Client: The target is a colicin E3-like ribonuclease domain-containing protein from Paenibacillus, possibly just one domain of it, and the design is a 92-residue minibinder. How does it sit?

Target sequence: MKTSTDWTGIPGSKYPLLMALRPTNMRNKNQRIYRDAQGYYYHKDALHSEVEVYDTRGKHLGVKTPEGDWHPKKGQDKRKTLKGII

Starting design: QKIMSATHRNKEGIVARALMIQQPGKPPKYFLVYLKPGKPTIIVTADSLDELVKLAREKGVDMDEFLEILKAAGSPDAKEFVRLLREVVKKQ

Co-folded model of the target and the binder:
């Protein structure tokens, strides 16, 4: 039987998704922001084992798992933004 | 818990990364990340090194290239990953 990884306590720098991305010197809610080749922005959520995903303008697009899959239930939250940070 | 991790980016910008996480009461879990400029990032998750290599190849990873890039990281974890993965690649 396959087991899932418990990402609790694993730093975002060890998330497979974020390991593939370029770290920046910017932070949102004290979480380091990473950037992909298309200019999208990513950072770990402070409480959950999840990654917030933003477009090039800092508009929230949704939530990814540490392994890089889109979250099955959580999606875009228009209240979330990187405006004023990036 | 135990984490083994290695990464390297070569001069062409190709990234090879390997990760193993072993948590109390659980078998080890393996991850491979492979990024070539202009291509979608490949992320592979597996319960064994054999499955990791099989799935990586199915996704189009050149395992010889991956391991040469990872070897260049030069860390103890990189050397161990390269040793273990080369044995798997050789058998397949």
């Amino acid at each position: 039987m396959k087991t899932s990884t418990d990402w609790t306590g694993i730093p975002g720098s060890k998330y497979p998704l974020l390991m593939a991305l370029r770290p920046t010197n910017m932070r949102n809610k004290n979480q380091r922001i990473y950037r992909d080749a298309q200019g999208y922005y990513y950072h770990k959520d402070a409480l959950h084992s999840e990654v917030e995903v933003y477009d090039t303008r800092g508009k929230h697009l949704g939530v990814k798992t540490p392994e890089g899959d889109w979250h099955p239930k959580k999606g875009q939250d228009k209240r979330k933004t990187l405006k004023g940070i990036i | 818990q135990k984490i083994m991790s290695a990464t390297h980016r070569n001069k062409e910008g190709i990234v090879a990364r390997a990760l193993m996480i072993q948590q109390p009461g659980k078998p080890p879990k393996y991850f491979l990340v492979y990024l070539k400029p202009g291509k979608p990032t490949i992320i592979v998750t597996a319960d064994s090194l054999d499955e990791l290599v099989k799935l990586a190849r199915e996704k189009g990873v050149d395992m010889d290239e991956f391991l040469e890039i990872l070897k260049a990281a030069g860390s103890p974890d990189a050397k161990e990953f390269v040793r273990l993965l080369r044995e798997v690649v050789k058998k397949q």

Consultant: All structures and outcomes here are computed, with effects judged by comparing predicted interfaces, and none is measured. The binder lays a sheet against the target. Its L19, I21, F31, V33 and I43 cover a patch formed by the target's W7 and helical P16, M19 and A20. Its Q23, K26 and K29 hydrogen-bond to the backbone of the target's N-terminal loop. Each variant is compared with the reference, the best design so far, and changes always refer to the binder.

Client: What does F31L do, on strand 3?

Consultant: It is expected to be a much weaker binder. F31 rests against the target's W7, P16 and E67, and with leucine the complex cannot be placed reliably. A broad aromatic ring probably bridges these residues in a way a smaller, branched side chain cannot.

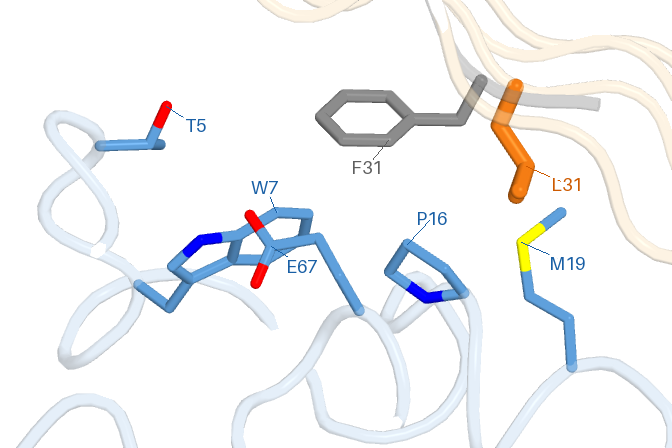
F31L near the target's W7, P16 and E67, with the old side chain gray, the new one orange and target residues blue. Throughout, dashed lines are the polar contacts of just the one model drawn; some don't hold up in repeat predictions, and the text doesn't count them.

Client: And L19K, on strand 2?

Consultant: Computed binding goes down sharply. L19 lies against the target's P16 and M19, whereas the lysine variant has no dependable binding position. Burying a charge against these nonpolar residues is likely costly.

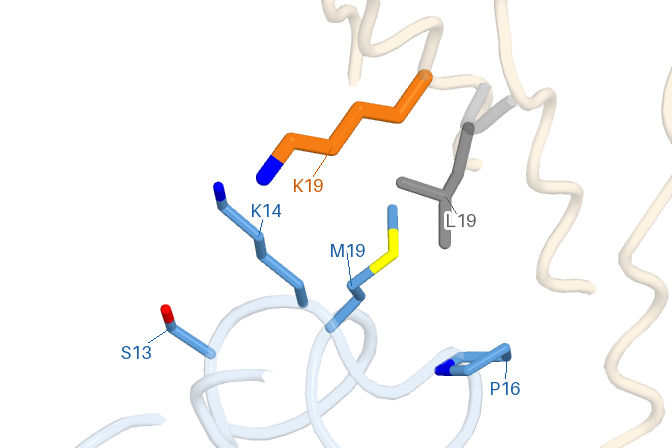
L19K with the target's K14, P16 and M19.

Client: What about Q1Y, at the N-terminus?

Consultant: That is predicted to diminish binding greatly. Q1 only grazes the target's G9 and I10, yet tyrosine leaves the docking uncertain. So faint a contact doesn't explain the loss.

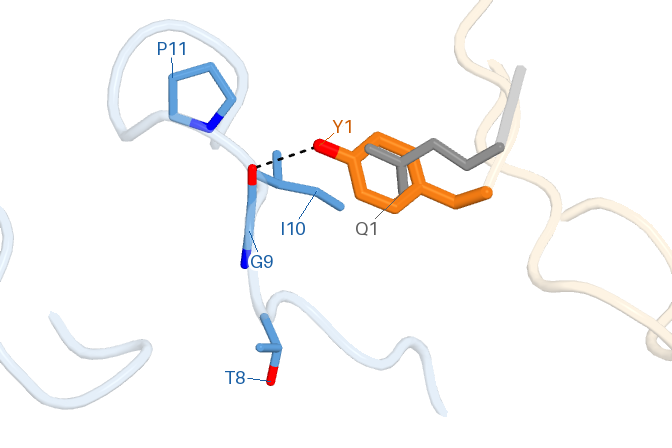
Q1Y beside the target's G9, I10 and P11.

Client: Suppose L35Y on strand 3 comes with E51W in helix 1?

Consultant: The variant is predicted to bind far worse, with no trustworthy arrangement of the chains. L35 brushes the target's A20, and E51 forms a salt bridge with the target's K2. Tryptophan cannot keep that charge pair and tyrosine may crowd its site, but their effects can't be separated.

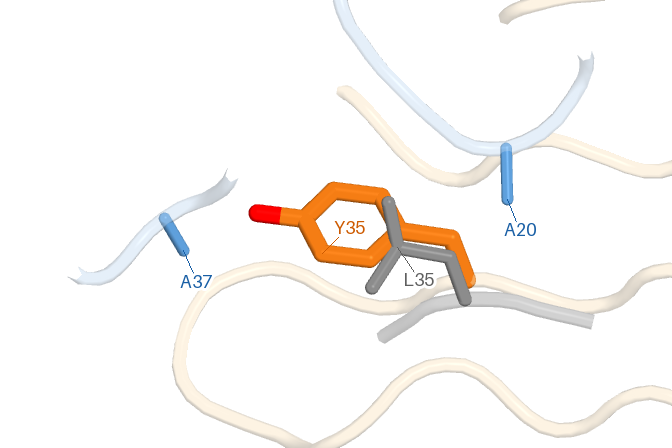
L35Y near the target's A20 and A37.

Client: How does S5G fare, on strand 1?

Consultant: Computed binding goes down. Glycine removes the serine's hydrogen bond to the target's K14, and the binder's L19 also loses touch with the target's P16. Glycine's flexibility may loosen the strand as well.

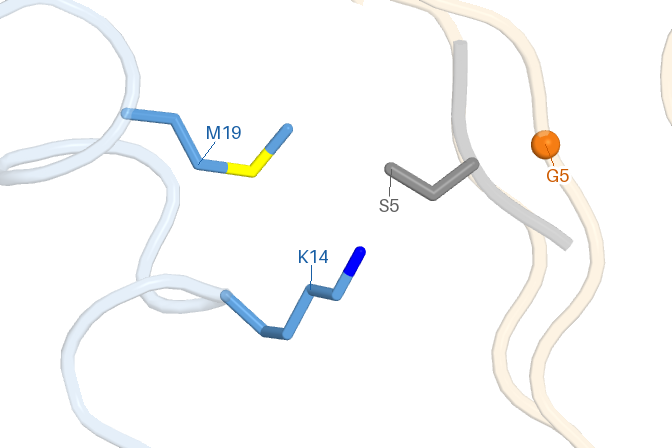
S5G with the target's K14 and M19.

Client: What happens with V33L, on strand 3?

Consultant: It is expected to be a far weaker binder. V33 fits against the target's P16 and A20, but with leucine no convincing complex emerges. The space may be too tight for an extra carbon, and valine's branching generally suits strands better.

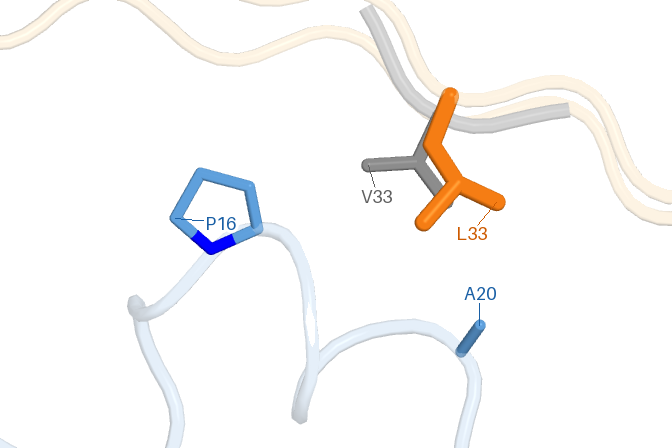
V33L facing the target's P16 and A20.

Client: And R17K, on strand 2?

Consultant: Computed binding is essentially unchanged, so the reference keeps arginine. Lysine likewise leans on the target's M19 and hydrogen-bonds to its backbone, while the binder's I21 picks up the target's I10. The two long, positive side chains seem interchangeable here.

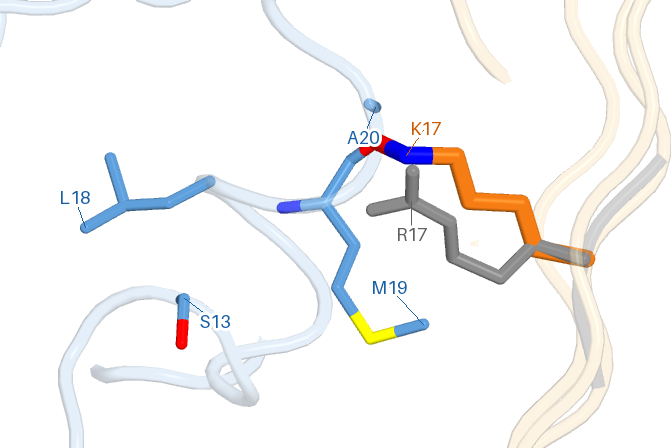
R17K near the target's M19 and A20.

Client: What does T41Q do, in the loop before strand 4?

Consultant: It is predicted to boost binding and enters the reference. Threonine touches the target's A20, while glutamine hydrogen-bonds to the backbone of the target's L17. The longer reach of a neutral amide seems to suit this spot, even though the binder's L19 loses the target's P16 and its V33 loses the target's A20.

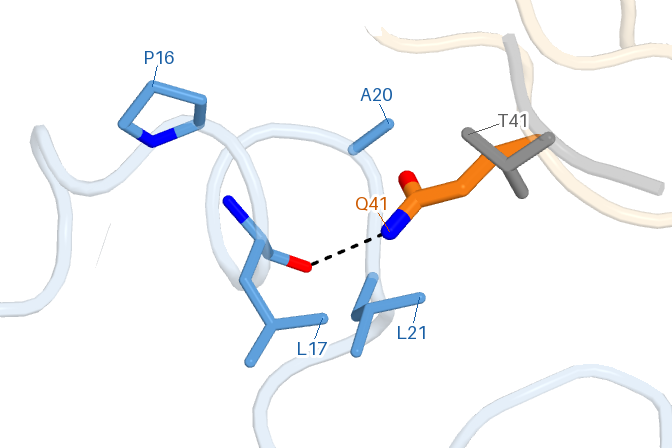
T41Q with the target's P16, L17, A20 and L21.

Client: How about the loop change K26E together with L35M?

Consultant: The pair is predicted to bind worse. Position 26 trades a hydrogen bond to the target's S4 backbone for a bond and contact with the target's T3. Methionine, like L35, touches the target's A20. Elsewhere, the binder's Q1 and L19 gain contacts, but Q23 no longer rests on the target's D6, nor D47 on the target's K2. Neither change can be singled out.

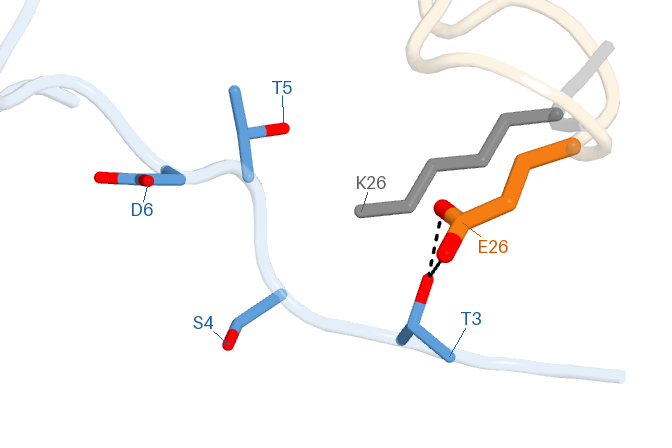
K26E beside the target's T3, S4, T5 and D6.

Client: And I3V on strand 1, combined with F31L?

Consultant: Computed binding drops steeply, and the binder's placement becomes unreliable. I3 has no lasting contact with the target, while F31 spans the target's W7, P16 and E67. F31L alone does similar damage in the starting design, so it is the likely cause.

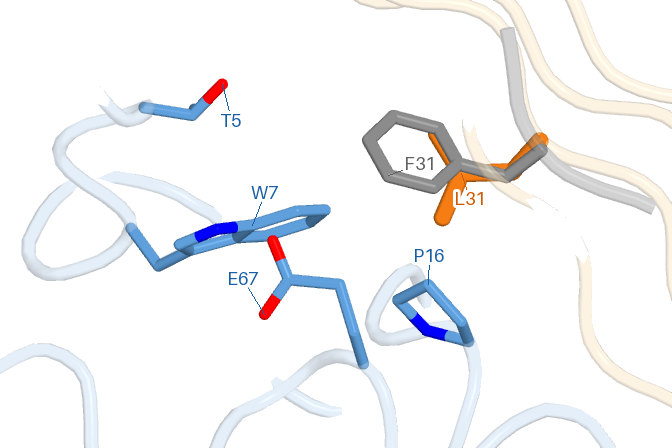
F31L with the target's T5, W7, P16 and E67.

Client: What about L35F?

Consultant: It is expected to be a weaker binder. Phenylalanine meets the target's A20 just as leucine does, so the ring finds no new partner. The binder's R17 also ends up near the target's K14, and repulsion between those positive charges may contribute.

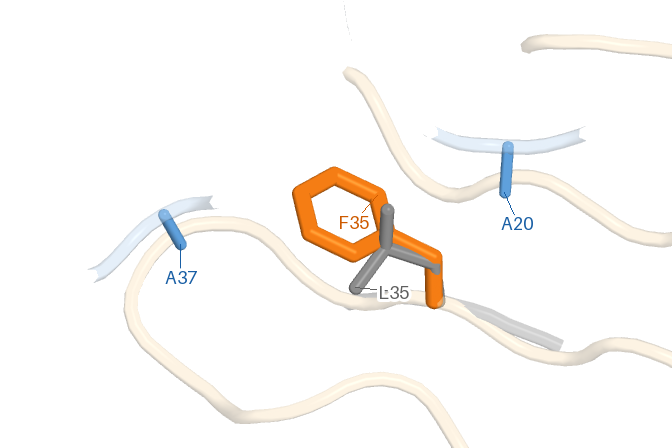
L35F near the target's A20 and A37.

Client: How does I21H do, on strand 2?

Consultant: It is predicted to diminish binding severely. I21 nestles among the target's T5, W7 and I10, and histidine gives no credible docked structure. A flat, polar ring is probably a poor fit for this largely nonpolar nook.

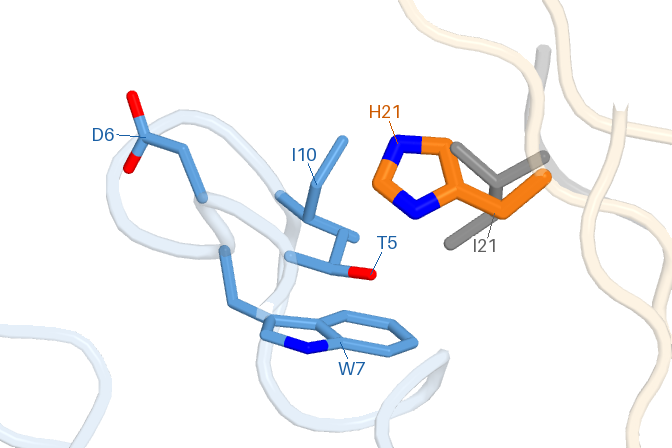
I21H among the target's T5, D6, W7 and I10.

Client: What if S5W is paired with K29H, on strand 3?

Consultant: Computed binding goes down. Tryptophan lies against the target's K14, which S5 only skims in this reference, and the binder's T45 gains contact with the target's E67. Histidine, however, loses K29's hydrogen bond to the target's T3 backbone and merely brushes that loop. The lost bond could outweigh the gains, though neither change is isolated.

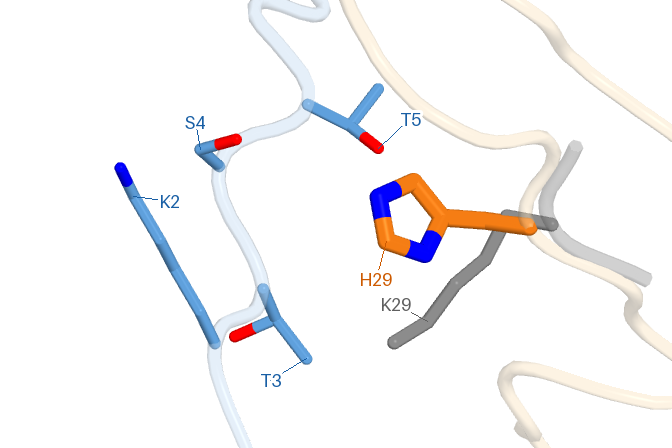
K29H alongside the target's K2, T3, S4 and T5.

Client: And D50E in helix 1, with the loop change G74D?

Consultant: This variant is predicted to bind better, and both changes carry forward. Neither position holds a steady contact with the target before or after, so the contacts offer no explanation. Effects on the binder's fold or overall charge are possible, but neither change can take the credit.

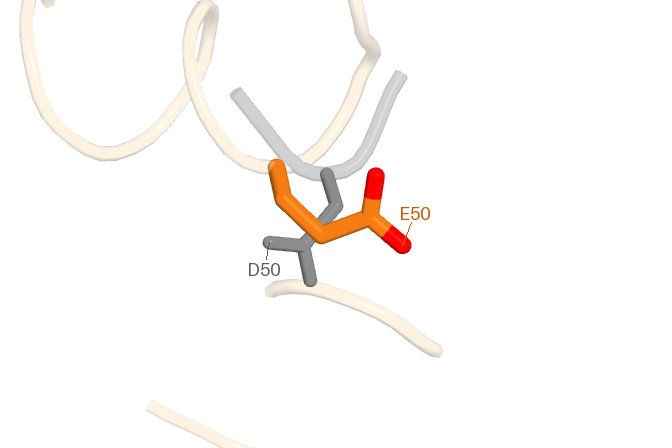
D50E, with no target residue close enough to be drawn.

Client: What about the two loop changes Q23E and Q41K?

Consultant: Together they are expected to make a much weaker binder, with no well-defined complex. In the reference, Q23 touches the target's D6 and hydrogen-bonds to its backbone, while Q41 bonds to the target's L17 backbone. Both neutral amides become charged, and this variant cannot show which matters more.

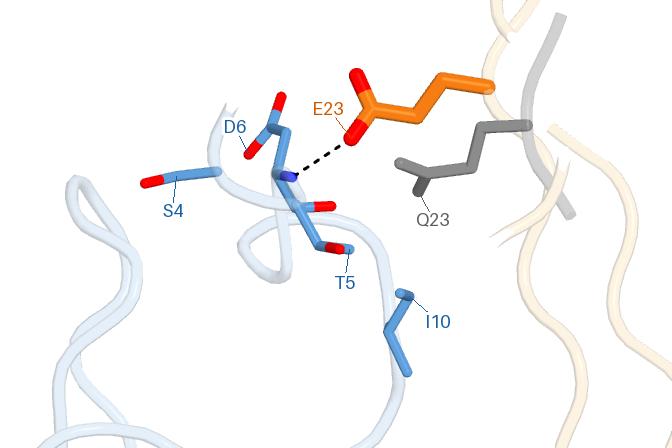
Q23E near the target's S4, T5, D6 and I10.

Client: And Q23E alone?

Consultant: It is predicted to bind worse, though less drastically than the pair. Glutamate keeps the hydrogen bond to the target's D6 backbone but no longer nestles against that residue, and the binder's K26 loses its bond to the target's S4 backbone. Repulsion from the target's acidic D6 plausibly unsettles this loop.

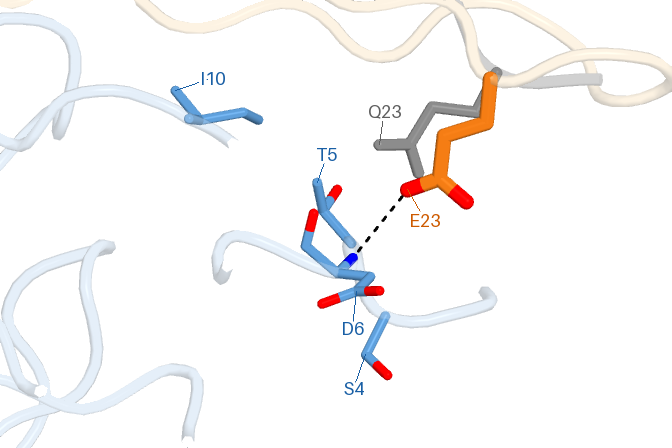
Q23E on its own, with the target's S4, T5, D6 and I10.

Client: What does Q41D do?

Consultant: Computed binding falls a long way, and the binding position is left in doubt. Aspartate is shorter than glutamine, negatively charged and ordinarily unable to donate a hydrogen bond. It probably cannot reproduce Q41's link to the target's L17 backbone.

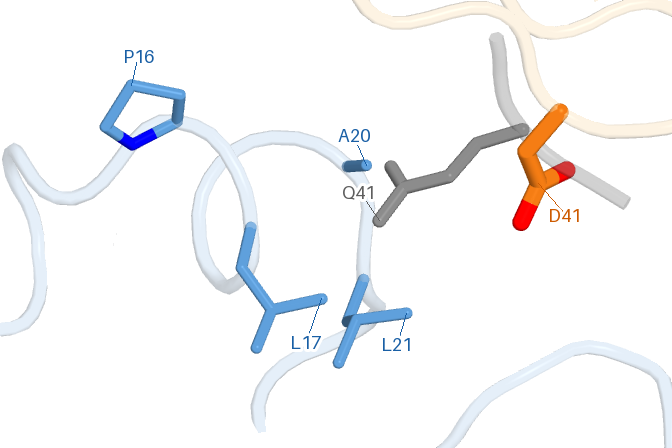
Q41D facing the target's P16, L17, A20 and L21.

Client: How about R17A?

Consultant: It is expected to be a stronger binder and becomes the reference. Alanine still touches the target's M19 but gives up arginine's hydrogen bond to that backbone and its contact with the target's A20. The binder's V33 also loses the target's M19. Meanwhile, the binder's R9 now bonds to the target's A20 backbone and lies against the target's R22. Removing a long, positive side chain may make room for R9, which lysine at 17 presumably would not.

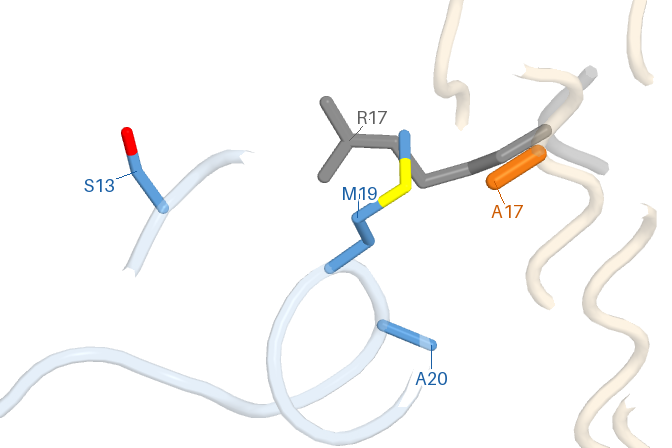
R17A with the target's S13, M19 and A20.

Client: And Q41K alone?

Consultant: That is predicted to diminish binding. Lysine keeps the hydrogen bond to the target's L17 backbone, so the contacts don't account for the drop. Since both charged replacements fare worse than glutamine, a charge may be hard to accommodate beside this nonpolar stretch of the target.

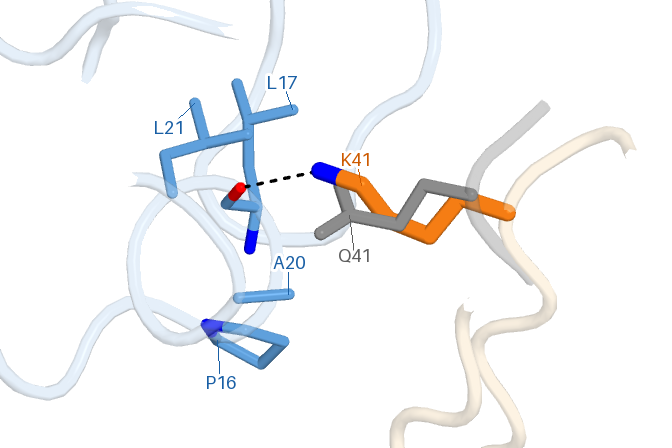
Q41K beside the target's P16, L17, A20 and L21.

Client: Which design comes out best overall?

Consultant: The one carrying R17A, T41Q, D50E and G74D. It is predicted to bind far better than the starting design, and its interface is modelled with confidence.

Final design: QKIMSATHRNKEGIVAAALMIQQPGKPPKYFLVYLKPGKPQIIVTADSLEELVKLAREKGVDMDEFLEILKAADSPDAKEFVRLLREVVKKQ

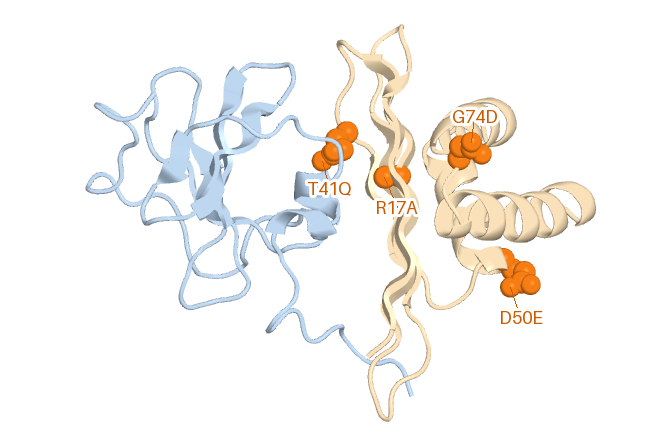
The whole final complex, with the target pale blue, the binder pale orange and side chains that differ from the start as orange spheres.

Client: So what does this target want from a binder?

Consultant: The predictions favor a closely fitted, nonpolar sheet face over the target's W7, I10, P16 and M19. On the binder, that means aromatic F31, aliphatic L19 and I21, and compact V33. The binder's I43 adds to that face, and its L35 covers the target's A20.

Around this core, they favor polar side chains that reach the target's backbone. The binder's Q23, K26 and K29 hold the N-terminal loop, and neutral Q41 bonds to the target's L17. A small residue at binder position 17 goes with R9 reaching the target's A20, while the binder's S5 bonds to the target's K14. The binder's E50 and D74 are favored as a pair, for reasons that remain unclear.

They disfavor a charge at binder position 19 or 41, histidine at 21, an acid at 23, leucine at 31 or 33, glycine at 5, and aromatic rings at 1 or 35. Fit and charge appear to matter more than simply adding contacts.